Scientist: What stands out at this site is a cysteine in a loop, the first of the cysteine pair typical of metal-binding domains. The target is a heavy-metal-associated domain-containing protein from an Acidimicrobiia bacterium, possibly just one domain of it.

Target: MEATKTDGSDAARDNSELWFDVSGMTCGSCAAHIEKVLSEQAGVAEVAVDLAANRARVKLDTPGPVDRLTEAVEEIGYGLTPV

Starting minibinder, 66 residues: SIIMMFREWLDRIRGRIGERDFNRLFEEFSREVRERPEDADRIMHRYMSEAIAITHENKRRRAAAQ

Backbone model:
Amino acid sequence: MEATKTDGSDAARDNSELWFDVSGMTCGSCAAHIEKVLSEQAGVAEVAVDLAANRARVKLDTPGPVDRLTEAVEEIGYGLTPV
Amino acid sequence: SIIMMFREWLDRIRGRIGERDFNRLFEEFSREVRERPEDADRIMHRYMSEAIAITHENKRRRAAAQ
Repeated sequence: MEATKTDGSDAARDNSELWFDVSGMTCGSCAAHIEKVLSEQAGVAEVAVDLAANRARVKLDTPGPVDRLTEAVEEIGYGLTPV
Repeated sequence: SIIMMFREWLDRIRGRIGERDFNRLFEEFSREVRERPEDADRIMHRYMSEAIAITHENKRRRAAAQ
């Protein structure tokens, strides 16, 4: 468990990096499709999907709306919830 | 089984692809996996990609109808 409750002073990671819990991801093909879909979104520089941890990390070129990422992943049958 | 895993996933997007494409994709996937079980992972990836493409095409068509 890497995501602990913040106390308003948590800035250990850069603010262009977003972390998500992924629901419904049970196989390597799932991880690959989620990674591809996230990588295709405007402003996304890097994506790392961790099947074993049910987590995704998204690095943005510029800050952007999380809803777009969530919607894109939900369209292919998975859940994406900000950590 | 891989066939049931694919059906469960496909069912989650059934409303986005439609009944006709759901039935077609599942039938074709099942047949190909039975014919070439050693290729099951590659077949699953390909059919998932096709289903996703249909989802995106249907979304574009709905948006264009606005």

Colleague: That is target C27, with C30 in the adjoining helix. The binder meets the site with its first and third helices. All structures and outcomes here are in silico predictions from a model, not measurements.

Scientist: Take R12→L/R16→K in binder helix 1. R12 hydrogen-bonds to the backbone of target G24 and G77, and R16 rests against target E75.

Colleague: The predicted effect is strongly negative, with no reliable docking, so the starting design remains the baseline. Leucine's side chain cannot donate hydrogen bonds, though either mutation could be responsible.

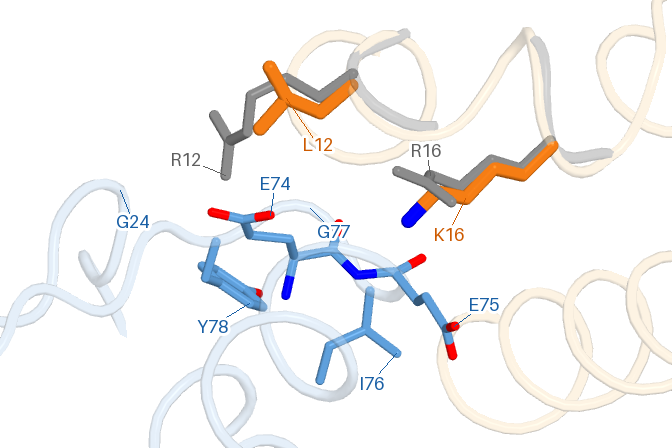
R12→L/R16→K overlaid on the earlier pose near target G24, E75 and G77, with old side chains gray, new ones orange and target residues blue. Dashes in these pictures mark polar contacts in a single prediction; the text counts only contacts that most of the models share.

Scientist: What about H45→L/M48→E in helix 3? Both original residues contact target S29 and H33, and M48 also meets C30.

Colleague: Predicted binding is essentially unchanged, and the baseline stays. L45 keeps the S29 contact and E48 hydrogen-bonds to S29, perhaps offsetting lost packing and the lost bonds from binder R12 to G24 and S49 to H33.

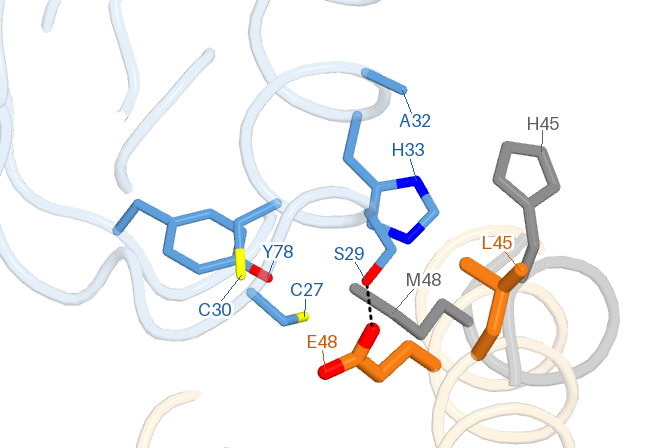
H45→L/M48→E beside target S29, C30 and H33.

Scientist: And E8→A/R20→K/K59→R? E8 and R20, in helices 1 and 2, have no lasting target contact. K59, in helix 3, lies against target E75 and forms a salt bridge with it.

Colleague: This mutant is predicted to diminish binding sharply and finds no dependable pose. The contacts don't explain it, since arginine keeps the charge.

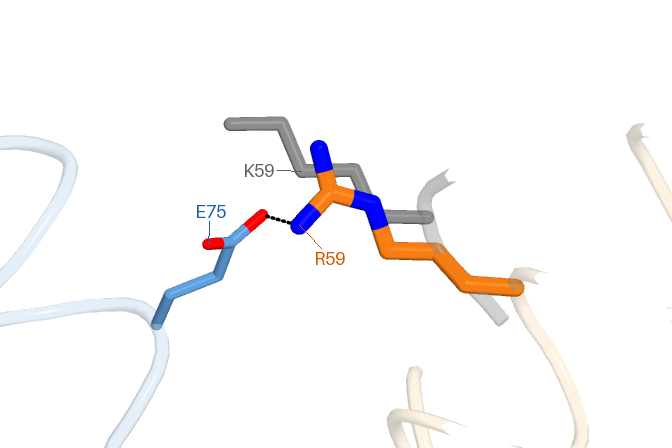
K59→R beside target E75.

Scientist: Consider M48→S/S49→L/K59→E. M48 covers target S29, C30 and H33, S49 hydrogen-bonds to H33, and K59 pairs with E75.

Colleague: The predicted effect is heavily negative, and the docking becomes uncertain. Lost bulk, a lost hydroxyl and an acid facing E75 could each contribute.

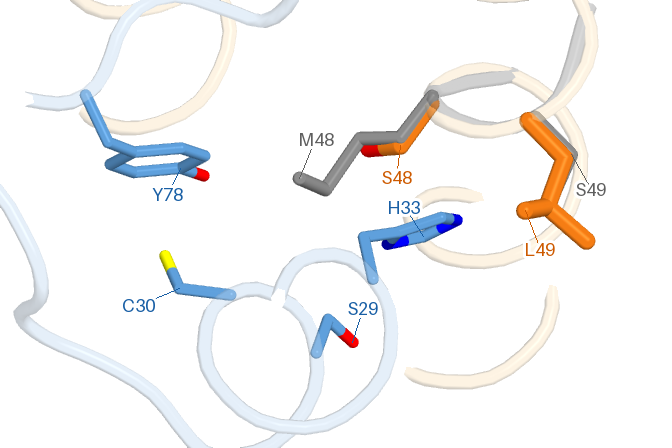
M48→S/S49→L overlaid on the earlier pose near target S29, C30 and H33.

Scientist: How does I13→V/I52→F fare? These isoleucines, from helices 1 and 3, both contact target I76, and I52 also meets H33.

Colleague: Together they are predicted to diminish binding greatly, leaving no convincing complex. Valine may leave a gap, or phenylalanine may crowd the interface.

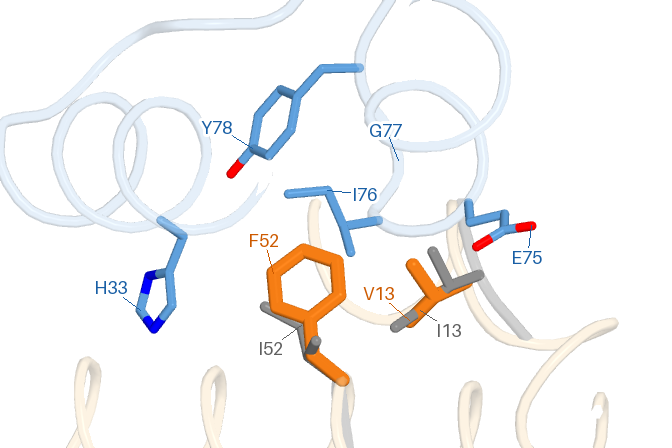
I13→V/I52→F overlaid on the earlier pose near target H33 and I76.

Scientist: What does R16→E do alone, where arginine leans on target E75?

Colleague: Its predicted effect is strongly negative, with no settled pose. A carboxylate there is probably repelled by target E74 and E75.

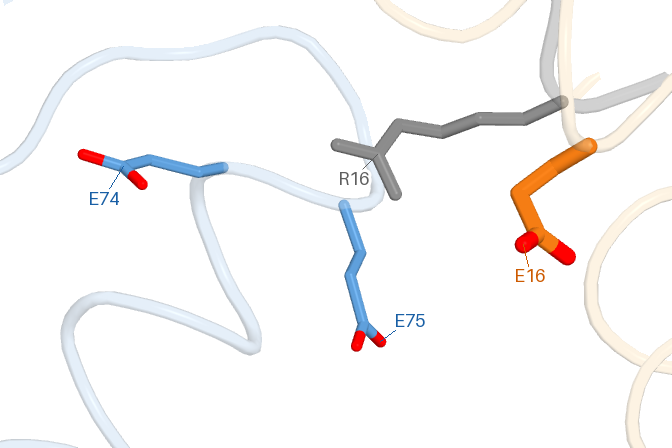
R16→E beside target E74 and E75.

Scientist: Then H56→Y in helix 3? The histidine only grazes target I76.

Colleague: It is predicted to boost binding and becomes the baseline. Y56 lightly brushes target V37, E40, E75 and I76, so the larger ring may cover more of the surface.

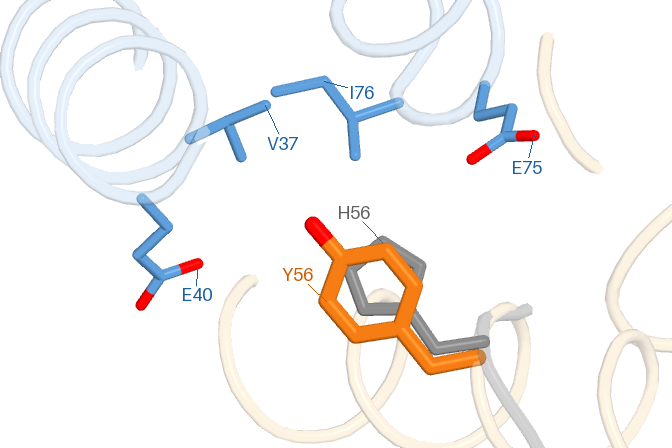
H56→Y among target V37, E40, E75 and I76.

Scientist: And R16→K by itself, again at the contact with target E75?

Colleague: The predicted effect is negative, so arginine stays. K16 still touches E75, but binder K59 loses its salt bridge there. Charge alone seems insufficient, and arginine's broad guanidinium group may help organize this patch.

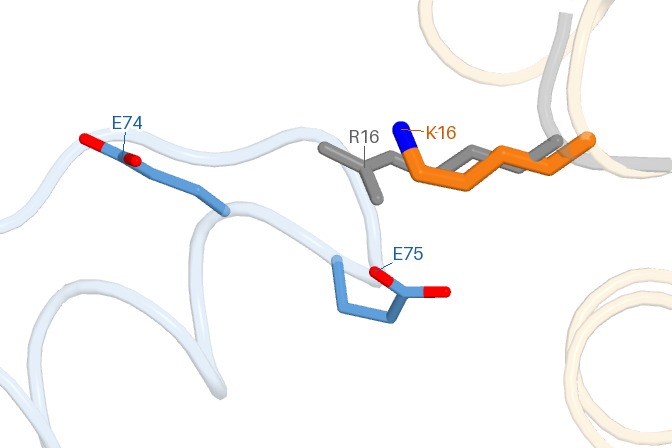
R16→K beside target E74 and E75.

Scientist: What of R16→T/M48→E/S49→N? The originals contact target E75, the S29, C30 and H33 patch, and H33, respectively.

Colleague: This is predicted to diminish binding severely, with no trustworthy pose. Losing R16 is a plausible cause, given the single mutants, but it isn't isolated here.

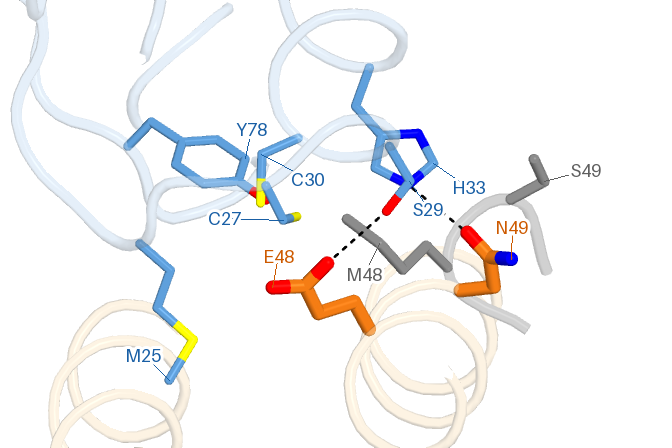
M48→E/S49→N near target S29, C30 and H33.

Scientist: Suppose we take S49→D/Y56→R. S49 hydrogen-bonds to target H33, while Y56 skims V37, E40, E75 and I76.

Colleague: The predicted effect is negative, and the baseline holds. D49 keeps the H33 bond, R56 forms a salt bridge with target E40, and binder M5 settles against target T26. Those contacts don't explain the decline, although partly burying aspartate could be costly.

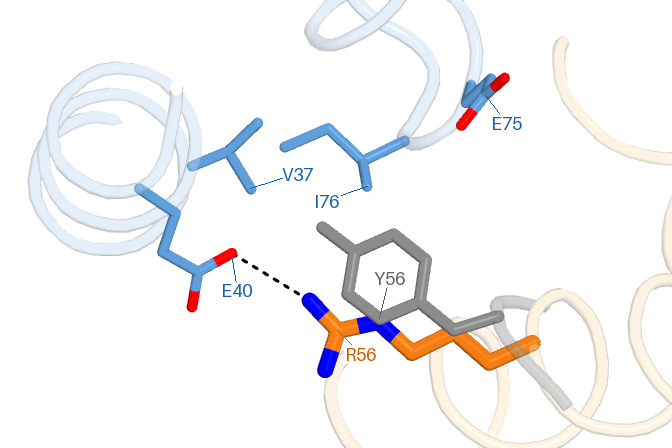
Y56→R near target V37, E40, E75 and I76.

Scientist: And M44→W/K59→F? M44, in helix 3, now only brushes target C27 and S29, and K59 has its salt bridge to E75.

Colleague: A large negative effect is predicted, and the binder has no clear placement. Phenylalanine cannot pair with an acid, and tryptophan may be too bulky beside the cysteine loop.

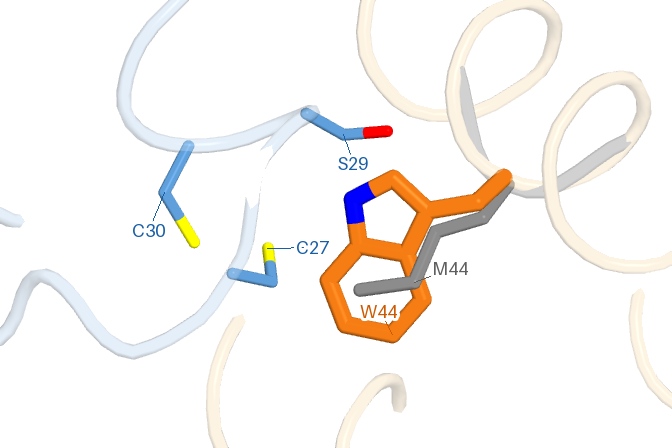
M44→W overlaid on the earlier pose near target C27, S29 and C30.

Scientist: What happens with W9→F/S49→D/I52→T? W9, in helix 1, lies against target Y78 and hydrogen-bonds to it and to the I76 backbone. S49 bonds to H33, and I52 contacts H33 and I76.

Colleague: The mutant is predicted to diminish binding markedly and doesn't dock reliably. Phenylalanine lacks the indole NH and threonine offers less nonpolar surface, but neither can be separated from the added aspartate.

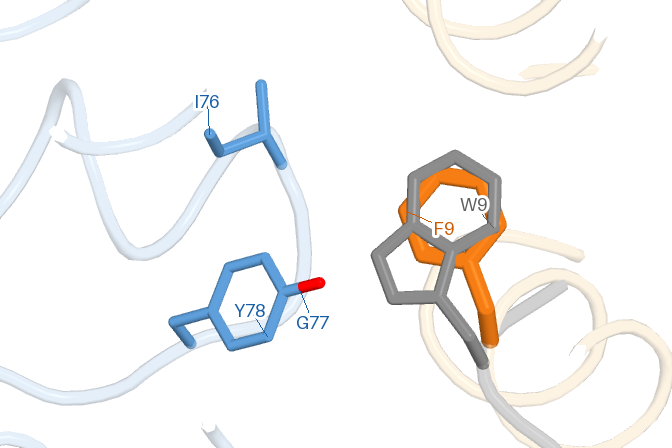
W9→F overlaid on the earlier pose near target I76, G77 and Y78.

Scientist: How about just I52→A, at that contact with target H33 and I76?

Colleague: The predicted effect is sharply negative, with no credible pose. A methyl group probably cannot fill the space between those side chains.

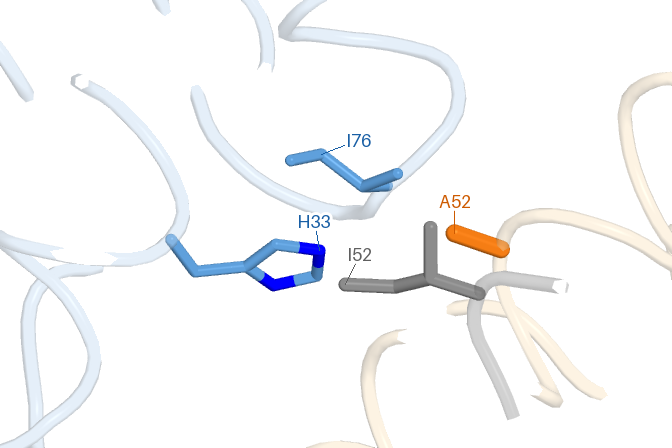
I52→A beside target H33 and I76.

Scientist: Take R16→K/M48→L/K59→N. R16 and K59 both meet target E75, and M48 spans S29, C30 and H33.

Colleague: It is predicted to diminish binding greatly, leaving the pose unresolved. R16→K is already unfavorable alone, and losing the charge at 59 or adding a branch at 48 may compound that.

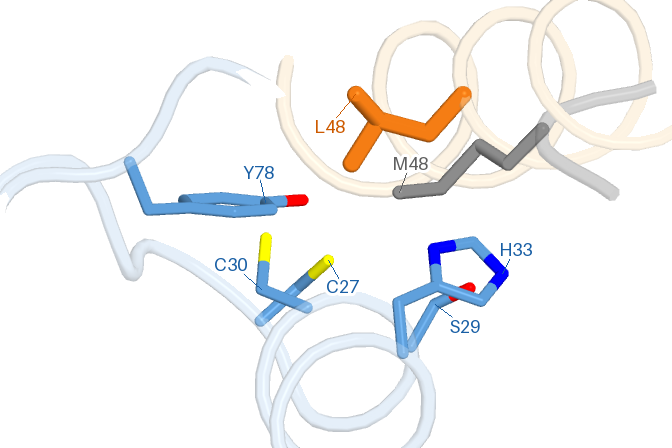
M48→L near target S29, C30 and H33.

Scientist: And I13→A, where the isoleucine nestles against target I76?

Colleague: The predicted effect is strongly negative, and no stable placement emerges. I76 probably needs substantial nonpolar cover from helix 1 as well as helix 3.

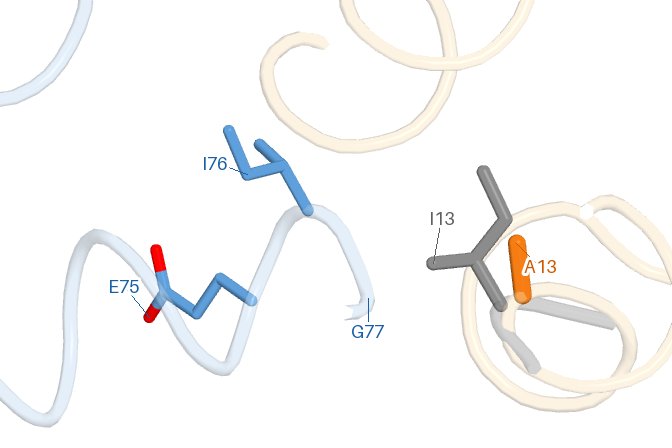
I13→A beside target E75, I76 and G77.

Scientist: What about H45→T/S49→L? H45 sits against target S29 and H33, and S49 hydrogen-bonds to H33.

Colleague: This pair is predicted to diminish binding steeply, with no reliable pose. Leucine at 49 may crowd H33 while removing the bond, and threonine is a poor helix former, so the blame is unclear.

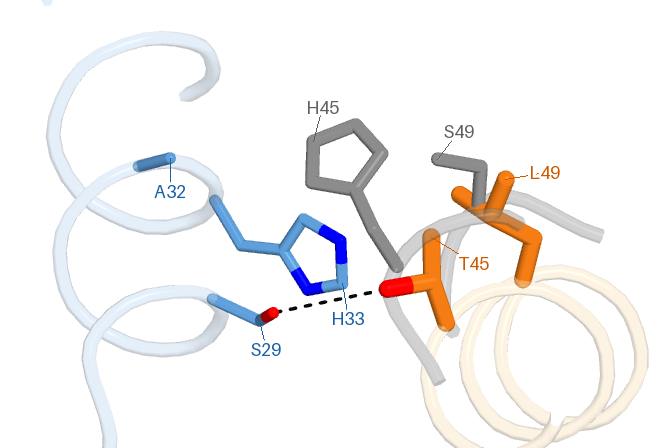
H45→T/S49→L near target S29, A32 and H33.

Scientist: Consider M5→I/K59→R. M5, in helix 1, lightly touches target T26 and C27, and K59 pairs with E75.

Colleague: The predicted effect is positive, and both mutations enter the baseline. I5 just grazes T26, and R59 keeps the packing and salt bridge with E75. Binder T55 now rests on E75, and Y56 on E75 and I76, suggesting a closer fit, though neither mutation can take sole credit. The earlier loss with K59→R may therefore reflect its companion mutations or the different baseline.

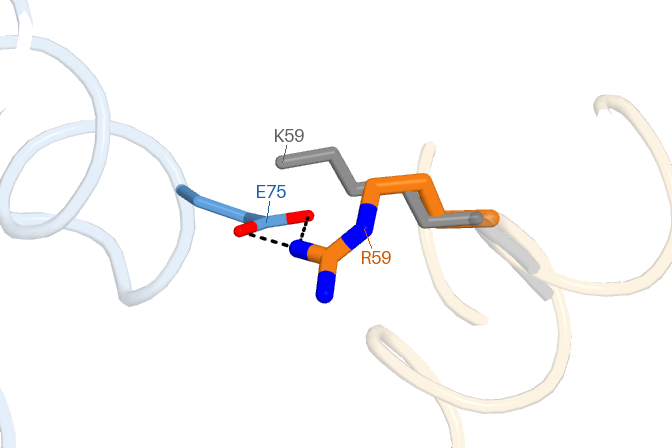
K59→R beside target E75.

Scientist: And D41→E in helix 3? The aspartate makes only glancing contact with target S29.

Colleague: The predicted effect is neutral, so D41 stays. Glutamate brushes target G28 and S29, and its extra length seems to add little at this edge.

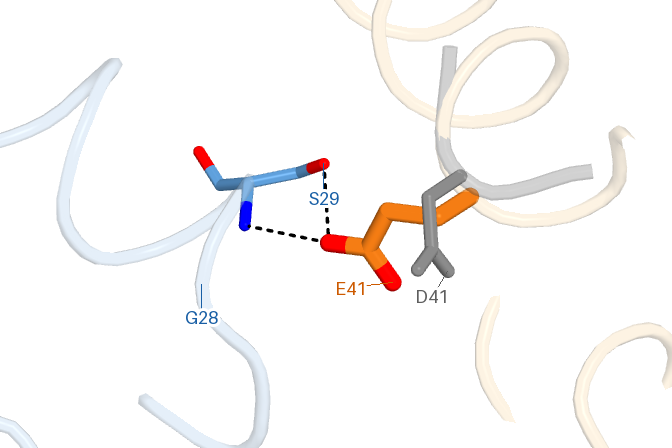
D41→E beside target G28 and S29.

Scientist: What does F22→Y/T55→I/Y56→R do? F22, in helix 2, has no persistent target contact. T55 meets target E75, and Y56 meets E75 and I76.

Colleague: It is predicted to boost binding and becomes the baseline. Y22 still makes no steady contact, I55 lies against E75, and R56 forms a salt bridge with target E40, despite the like charge of target K36 nearby. That bridge also appears in the unfavorable S49→D/Y56→R mutant, so it doesn't guarantee a gain. Keeping S49, or adding nonpolar surface at 55, may make the difference.

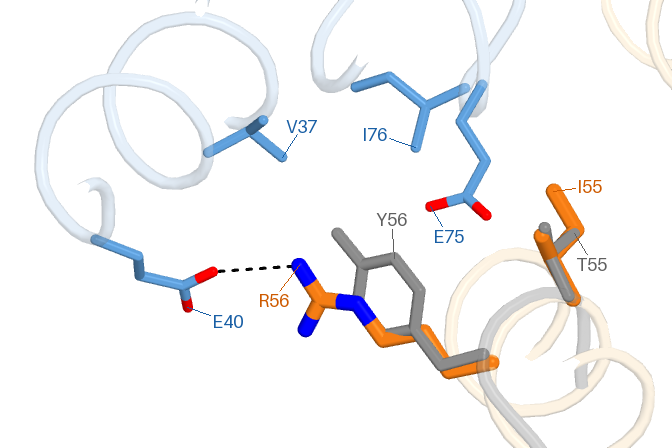
T55→I/Y56→R near target V37, E40, E75 and I76.

Scientist: So which design comes out best?

Colleague: That one, carrying M5→I/F22→Y/T55→I/H56→R/K59→R relative to the start. Its predicted binding is far better, and its interface is modelled with confidence.

Final design: SIIMIFREWLDRIRGRIGERDYNRLFEEFSREVRERPEDADRIMHRYMSEAIAIIRENRRRRAAAQ

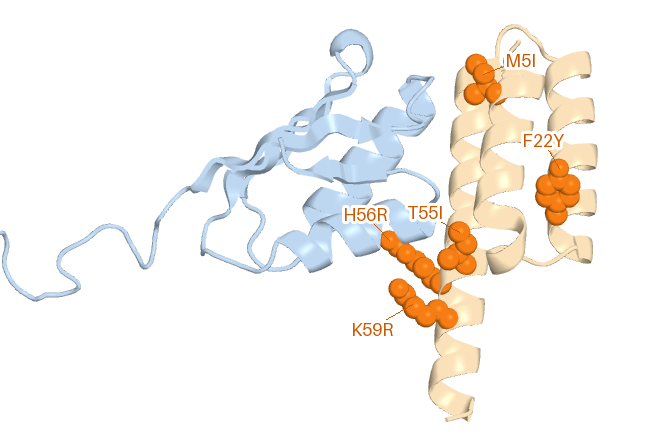
The whole final complex, with the target pale blue, the binder pale orange and side chains that differ from the start as orange spheres.

Scientist: What does this target want from a binder?

Colleague: The predictions favor isoleucines at binder 13 and 52 around target I76, and arginine at binder 16 against target E75. Single mutants support those choices most directly. They also favor a positive residue at binder 59 for E75 and, in combination, isoleucine at 55 and arginine at 56, reaching target E40.

With less direct evidence, they favor keeping binder W9 against target Y78, binder R12 bonded to the target's loop backbone, and small, polar binder S49 at target H33. Binder M44, H45 and M48 cover the cysteine region, although 45 and 48 tolerate one paired replacement, and 41 accepts either acid. The predictions argue against shrinking 13 or 52 to alanine, putting an acid near target E75, or treating lysine as equivalent to arginine at 16.